The binder covers a mostly helical surface on an iron-containing redox enzyme family protein from Bdellovibrio. Two stretches of the target form the site, each presenting hydrophobic side chains among polar and charged ones. The binder is a 69-residue minibinder that meets them with its first two helices and the loop in between. All structures and binding effects described here, however reasonable they look, are computed and have not been measured.

Target sequence (possibly one domain of the protein): MEKKQLATIMDREIKALGDKIMDCPWDNPEFYKNWLAQTYYLIRHTTKFLALSAARLPVDDRDHHYAMLHHIQEELNHDFMPLKDLENMGGKLAQYPELPETEMIRQLQYYWIEFENPLSLCGYAFLLEGAAKFHGPQLLEVLEKHYGKKATVHLRVHAVVDQDHYEEGQKFLELLSEKDCDYIAKNMLQSAVLYSRMVERMAEQCKSKARKAA

Starting binder sequence: RKEEIRLAVKVASIAPVRDLEEFAPVADLLAELLDGNDAALDRLVERVIELYQREGVSREEAERRIAAA

Structure prediction before any mutation:
């Protein structure tokens, strides 16, 4: 597909996922703590995704190869931030095991990188960074109100840096072939389905837990 | 102010930490900067230098790595 077609799909999927995320029960501290844990289980893989993608890109595709390498440096240690927020909420990681949907999201990225096309990772990255750019400030306002600034450091940081990442990603799109755009779009659609299922399961779990506590 | 936050996040990213216990002081200083305490940036840089020195990296080399971030 052409880059313009990919951009249209990206706008649609980012908006749809952002609307889904905003409908979640963020005022429930069990939902938020579980979301912090699932975020950790995902983003602890980001540097490995980028390293594997960079290694599989041809050296002659210098722009894409180097972009992946530079992005690694920006993602180092970022998995500790949701863990710190979780601790500031009084939670422990062991209370919130990795969900099947969460595990499938990271397994999907390794599949794309290893067996199909390393640039497909961009579909996952653009989806999440786009949602953070366009919906993150609204979500952050809600979370700070309910849980305070000390328990929202992960999102406060990403509200600043993911705007830059999404804008850099737009430059990256200009370098893509039509075939690369096909793979990126397919992974974005699959990632959106899985992420939506993940947050739906978390919403179901916090409703069940609230009934038992009552 | 965003530029100071961007710099602080880059410095936190290169911190040679092994686990959350080692990262927690870095995260606390980042939170202070996000809260508007501008002095937290210098303290964050100093904390990361101390972490590098613990790993056997000279202060001069640690400063070069931070400047390159």
């Amino acid at each position: 597909m052409e880059k313009k077609q990919l951009a249209t799909i990206m706008d649609r999927e980012i908006k749809a996922l952002g609307d889904k995320i905003m409908d979640c029960p963020w005022d429930n501290p069990e939902f938020y703590k579980n979301w912090l844990a699932q975020t950790y289980y995902l983003i602890r893989h980001t540097t490995k995704f980028l390293a594997l993608s960079a290694a599989r890109l041809p050296v002659d595709d210098r722009d894409h190869h180097y972009a992946m390498l530079h992005h690694i440096q920006e993602e180092l240690n970022h998995d500790f931030m949701p863990l710190k927020d979780l601790e500031n909420m009084g939670g422990k990681l062991a209370q919130y095991p990795e969900l099947p949907e969460t595990e499938m999201i990271r397994q999907l990225q390794y599949y794309w990188i290893e067996f199909e096309n390393p640039l497909s990772l961009c579909g996952y990255a653009f989806l999440l960074e786009g949602a953070a750019k366009f919906h993150g400030p609204q979500l952050l306002e809600v979370l700070e109100k309910h849980y305070g600034k000390k328990a929202t450091v992960h999102l406060r940081v990403h509200a600043v840096v993911d705007q830059d990442h999404y804008e850099e990603g737009q430059k990256f799109l200009e370098l893509l072939s039509e075939k690369d755009c096909d793979y990126i779009a397919k992974n974005m659609l699959q990632s959106a389905v899985l992420y939506s299922r993940m947050v739906e399961r978390m919403a179901e779990q916090c409703k069940s837990k609230a009934r038992k506590a009552a | 102010r965003k530029e100071e936050i961007r710099l602080a996040v880059k410095v936190a990213s290169i911190a040679p930490v092994r686990d959350l216990e080692e990262f927690a002081p870095v995260a606390d200083l980042l939170a202070e900067l996000l809260d508007g305490n501008d002095a937290a940036l210098d303290r964050l840089v100093e904390r990361v230098i101390e972490l590098y020195q613990r790993e056997g990296v000279s202060r001069e080399e640690a400063e070069r790595r931070i400047a390159a971030a």

In the starting model, binder helix 1 lies along target V157, V160, V161 and D164, and its end hydrogen-bonds to target L76, N77 and H78. Helix 2 covers target F80, M81, L83 and K84, then reaches target R156. Each variant is built on and compared with the reference, the best design up to that point. Replacements always refer to the binder.

## Variant 1: A27K

Binder A27, in helix 2, rests against target K84. A27K is evaluated for its effect on binding, and the predicted call is strongly unfavorable. The variant cannot be placed on the target with confidence, so its contacts are unknown. A positive charge close to target K84 and K150 may be repelled. The starting design remains the reference.

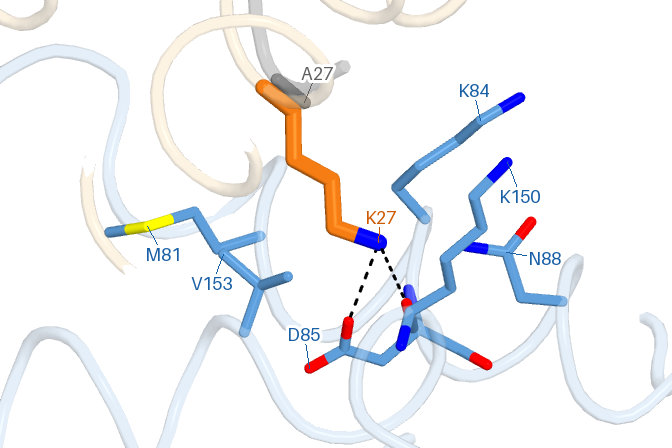
A27K near target M81, K84, D85 and K150, with the old side chain in gray, the new one in orange and target residues in blue. These views use one predicted model apiece and draw its polar contacts as dashes; the description keeps to bonds found in a majority of the models.

## Variant 2: L20F

Binder L20, early in helix 2, sits against target F80, L83 and K84. Under L20F, predicted affinity holds steady. The ring keeps those partners and also reaches target E87. Phenylalanine seems to cover the hydrophobic patch about as well as leucine, with no evident benefit from its extra reach. L20 stays.

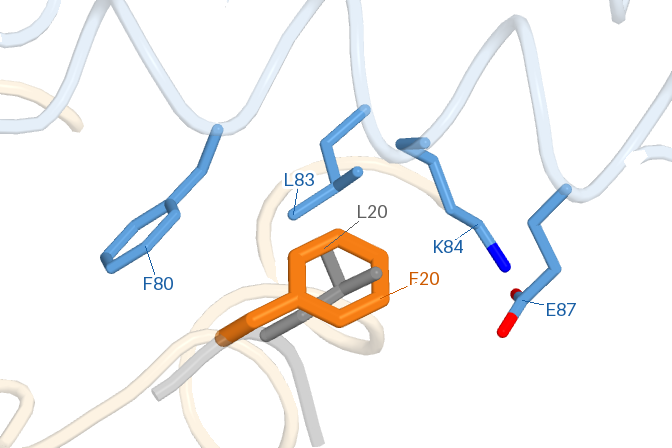
L20F beside target F80, L83, K84 and E87.

## Variant 3: R47E

Binder R47 lies in helix 3 and makes no lasting contact with the target. Our calculations indicate that R47E is neutral toward complex formation. The glutamate is also out of contact, which probably explains why the charge reversal matters so little. Elsewhere, binder R6 loses its packing against target D164, at no apparent cost. The reference is unchanged.

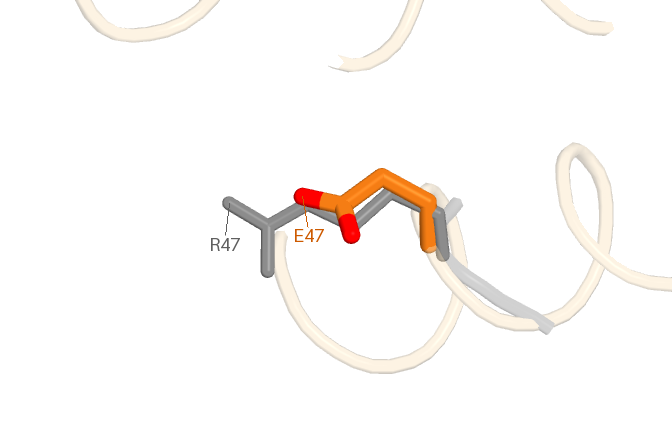
R47E, with no target residue near enough to be drawn.

## Variant 4: L20A

Consider L20A, which trims the leucine lying against target F80, L83 and K84 to a methyl group. In the predictions it tends to worsen binding. Alanine still touches F80 and L83 but no longer reaches K84, and it likely buries less of the patch. The reference keeps its leucine.

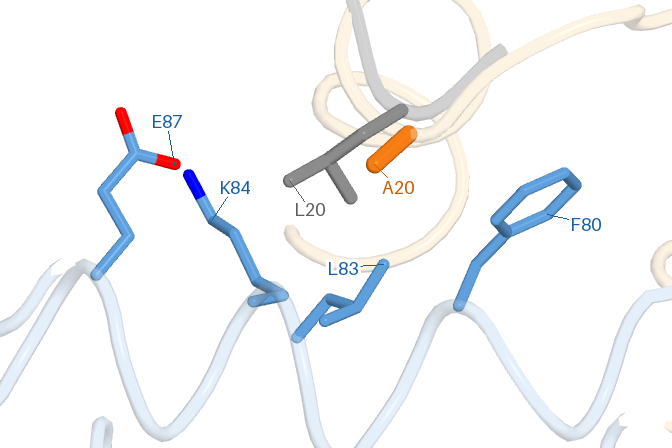
L20A with target F80, L83, K84 and E87.

## Variant 5: A24S

A24S adds a hydroxyl to a helix 2 residue that leans on target K84. Think of it as a predicted upgrade to binding. Serine preserves the packing and adds a hydrogen bond to K84. Lysine has a nonpolar stem and a charged tip, so a small polar neighbor can plausibly make use of both. A24S is carried forward into the new reference.

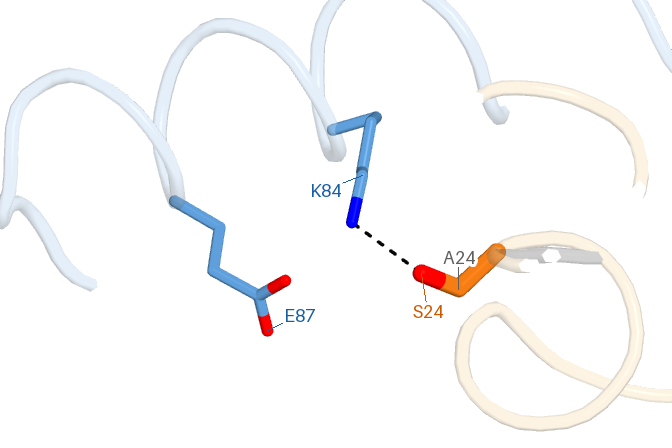
A24S next to target K84 and E87.

## Variant 6: L20W

L20W puts the largest aromatic side chain where leucine meets target F80, L83 and K84. It is evaluated for its effect on binding, and the computed call is strongly unfavorable. Tryptophan touches those residues and E87, just as the tolerated phenylalanine does, so the contacts alone do not explain the drop. The double ring may be too bulky to let helix 2 settle against the target. The replacement is dropped.

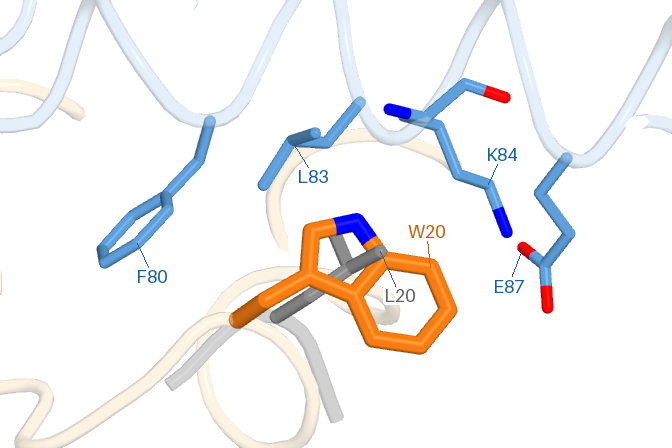
L20W against target F80, L83, K84 and E87.

## Variant 7: F23M

Binder F23, in helix 2, lies against target N77, F80 and M81. Under F23M, predicted affinity goes down. Methionine holds on to N77 and F80 but loses M81. A broad, rigid ring probably spans this surface better than a thin, flexible chain, even though both are hydrophobic. F23 is retained.

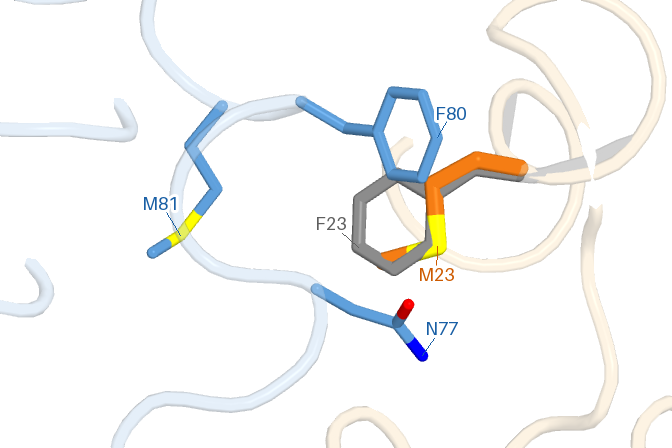
F23M among target N77, F80 and M81.

## Variant 8: A31K

Binder A31, farther along helix 2, only grazes target V153 and R156. Our calculations indicate that A31K favors complex formation. The lysine lies against target K150 and V153, and binder L34 gains contact with V153 too. With target K150 and R156 nearby, charge attraction is an unlikely explanation. More probably, the long nonpolar stem covers surface that alanine leaves open. The reference now carries A24S/A31K.

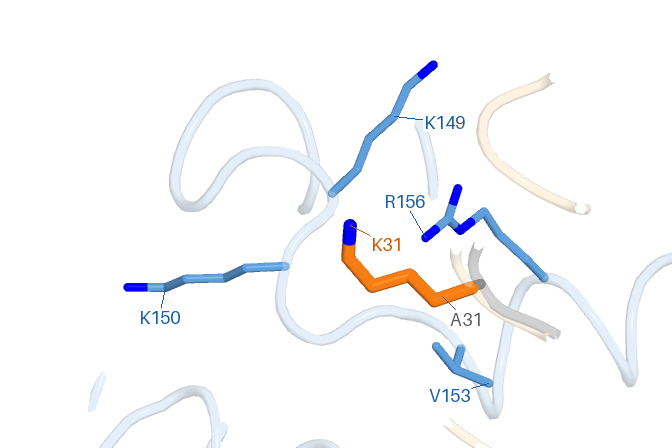
A31K near target K149, K150, V153 and R156.

## Variant 9: R6K

Binder R6, in helix 1, forms a salt bridge with target D164. Consider R6K, which tends to leave binding alone in the predictions. Lysine maintains the salt bridge and also rests against target V160. Either long, positive side chain appears able to serve the aspartate. The reference keeps R6.

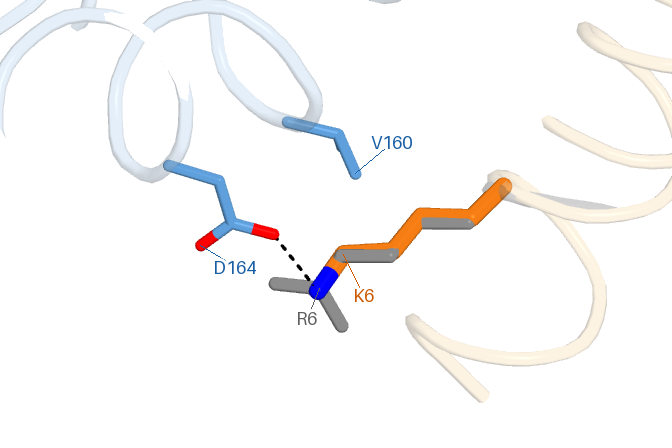
R6K with target V160 and D164.

## Variant 10: K2E

K2E reverses the charge near the start of helix 1, where the lysine just brushes target V160 and Q163. Think of it as a neutral replacement for predicted binding. Glutamate retains only a faint contact with V160. The position probably lies too close to the rim of the interface for its charge to count for much. K2 stays.

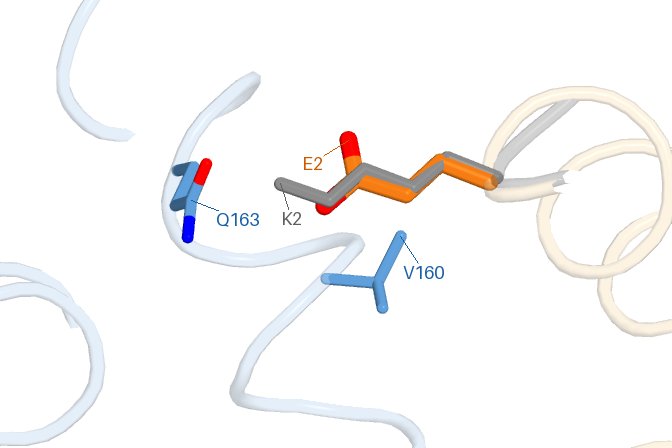
K2E near target V160 and Q163.

## Variant 11: K2R

K2R keeps the positive charge of the same lysine, which has only glancing contact with target V160 and Q163. It is evaluated for its effect on binding, and the predicted call is neutral. Arginine does form a hydrogen bond to Q163 and a salt bridge with target D164. Exposed polar contacts compete with water, and D164 already pairs with binder R6, which may be why these add so little. The replacement is not adopted.

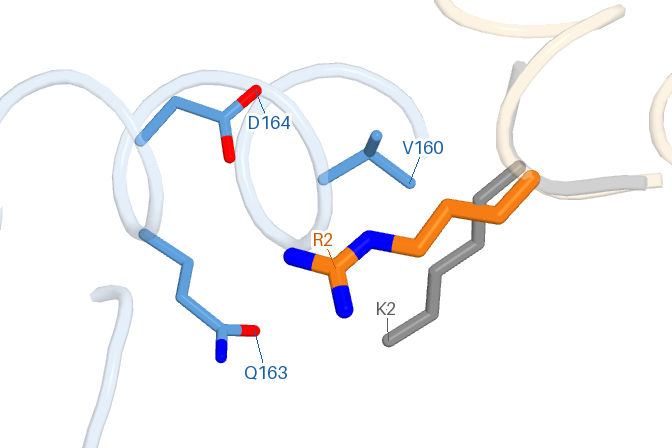
K2R beside target V160, Q163 and D164.

## Variant 12: L20K

L20K introduces a charge in place of the leucine that covers target F80, L83 and K84. Under this replacement, predicted affinity goes down. Lysine touches F80 and L83, loses K84, and forms no salt bridge with nearby target E87. Its charged tip is likely a poor match for a hydrophobic patch bordered by another lysine. L20 remains in the reference.

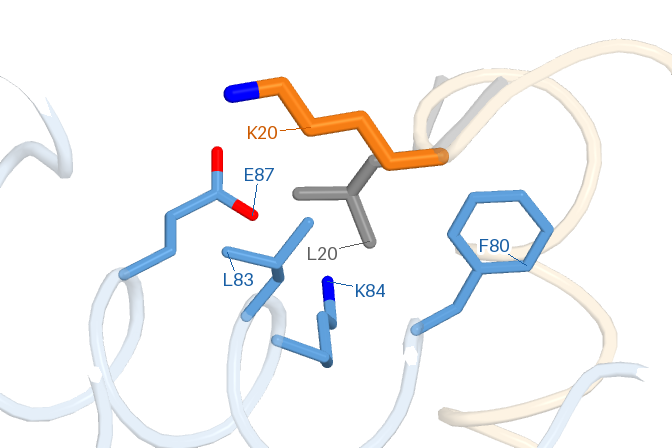
L20K with target F80, L83, K84 and E87.

## Variant 13: L7F/A27Y

Binder L7, in helix 1, has no persistent target partner, while binder A27 touches target K84. Our calculations indicate that L7F/A27Y favors complex formation. F7 stays clear of the target. Y27 lies against target M81, K84 and V153 and hydrogen-bonds to target D85 and N88, linking the two stretches of the site. In exchange, binder S24 loses its packing against K84, and binder D28 loses its salt bridge to that lysine.

The contacts suggest that tyrosine supplies the gain, though neither replacement is tested alone. The room for a ring here also suggests that the trouble with A27K is charge more than size. Both replacements join A24S/A31K in the reference.

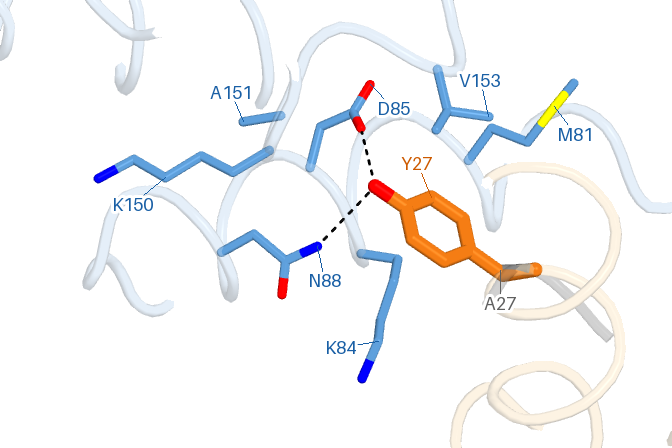
A27Y among target M81, K84, D85, N88 and V153.

## Variant 14: Y27F

Consider Y27F, which removes the hydroxyl from the tyrosine that touches target M81, K84 and V153 and hydrogen-bonds to D85 and N88. In the predictions it tends to worsen binding. The ring keeps its packing partners, but the hydrogen bonds disappear. Binder S24 regains its packing against K84, while binder L34 loses V153. Since only the hydroxyl differs, its bonds to D85 and N88 very likely contribute to the value of tyrosine here. Y27 stays.

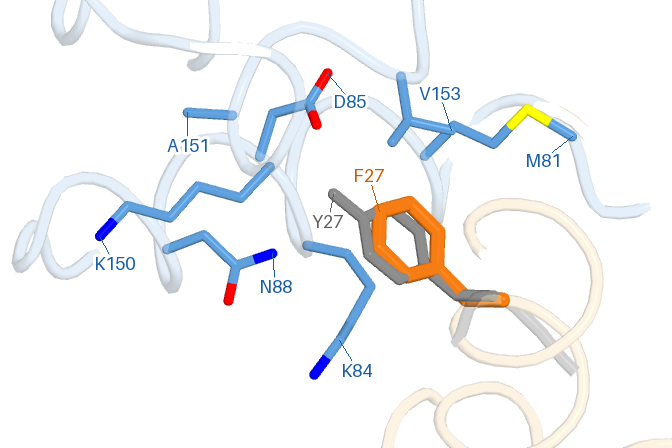
Y27F among target M81, K84, D85, N88 and V153.

## Variant 15: L20I

L20I moves the branch point of the side chain that sits against target F80, L83 and K84. Think of it as a neutral replacement for predicted binding. Isoleucine keeps the same partners, and binder S24 recovers its packing against K84. Together with the other variants at position 20, this suggests that moderate size and hydrophobicity matter more than exact shape. The reference is unchanged.

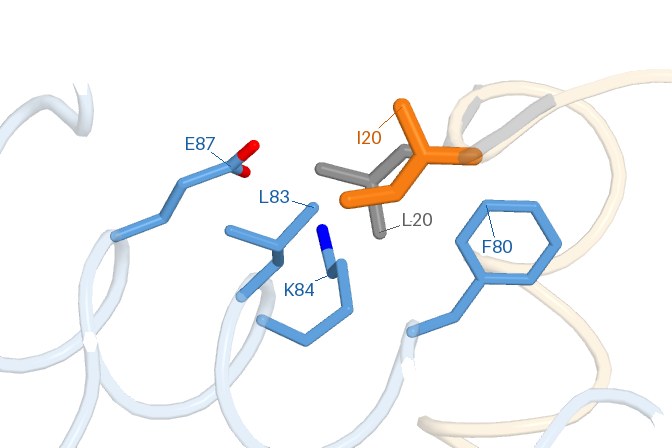
L20I against target F80, L83, K84 and E87.

## Variant 16: R6N/K31G

Binder R6 lies against target D164 and forms a salt bridge with it, while binder K31 covers target K150 and V153. R6N/K31G is evaluated for its effect on binding, and the predicted call is unfavorable. N6 offers D164 only a hydrogen bond, and G31 makes just marginal contact with target V153 and R156. Binder L30 loses target V157 and binder L34 loses V153, although Y27 gains a hydrogen bond to the backbone of target K150.

The lost salt bridge, the thinner packing and glycine's tendency to loosen a helix could each contribute, and this variant cannot separate them. Neither replacement is kept.

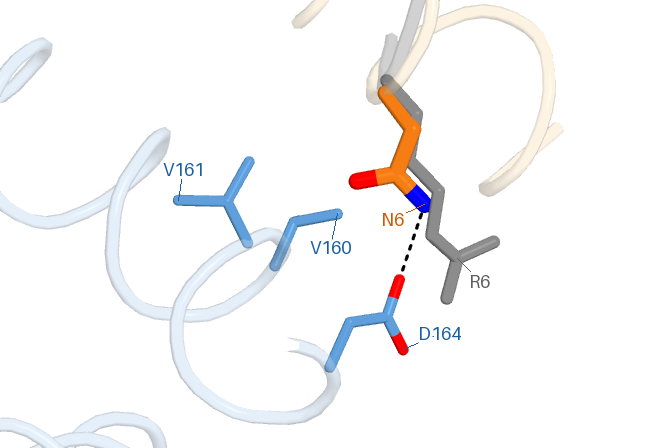
R6N near target V160, V161 and D164.

## The resulting design

The best design overall carries L7F/A24S/A27Y/A31K. It is predicted to bind far better than the starting design, and its interface is modelled with confidence.

Final binder sequence: RKEEIRFAVKVASIAPVRDLEEFSPVYDLLKELLDGNDAALDRLVERVIELYQREGVSREEAERRIAAA

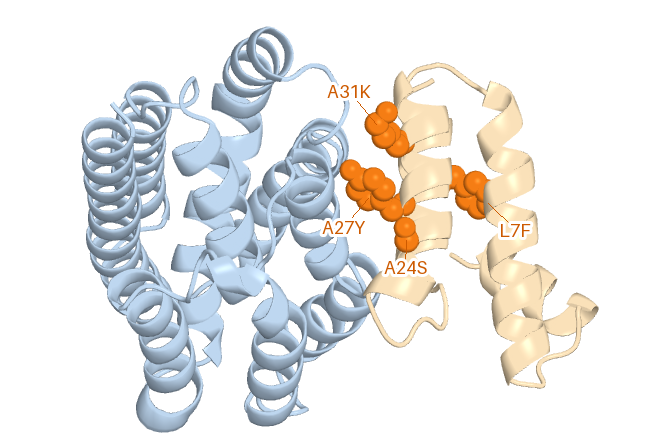
The whole final complex, with the target in pale blue, the binder in pale orange and the side chains that differ from the start as orange spheres.

## What this target wants

The predictions favor a helix 2 that covers the target's hydrophobic side chains and satisfies the polar ones alongside. Binder position 20 does best with leucine, isoleucine or phenylalanine against target F80 and L83, and position 23 prefers phenylalanine to methionine over F80 and M81. Serine at 24 provides a hydrogen bond to target K84. Tyrosine at 27 fits between target M81, K84 and V153, with its hydroxyl reaching D85 and N88. Lysine at 31 extends the coverage to target K150 and V153.

On helix 1, arginine or lysine at 6 pairs with target D164. Other modelled contacts are never varied, so their individual worth is unknown. Binder I5, V9 and L30 cover target V157, V160 and V161, binder A12 through A15 engage the target from Q73 to H78, binder V17 meets F80, and binder L34 and D35 hold R156.

The predictions argue most strongly against lysine at 27 and tryptophan at 20. They also disfavor alanine or lysine at 20, removing the hydroxyl at 27, and combining asparagine at 6 with glycine at 31. The replacements tried at peripheral position 2 and distant position 47 make little difference, so the predictions favor concentrating on the face of helix 2 that meets the target.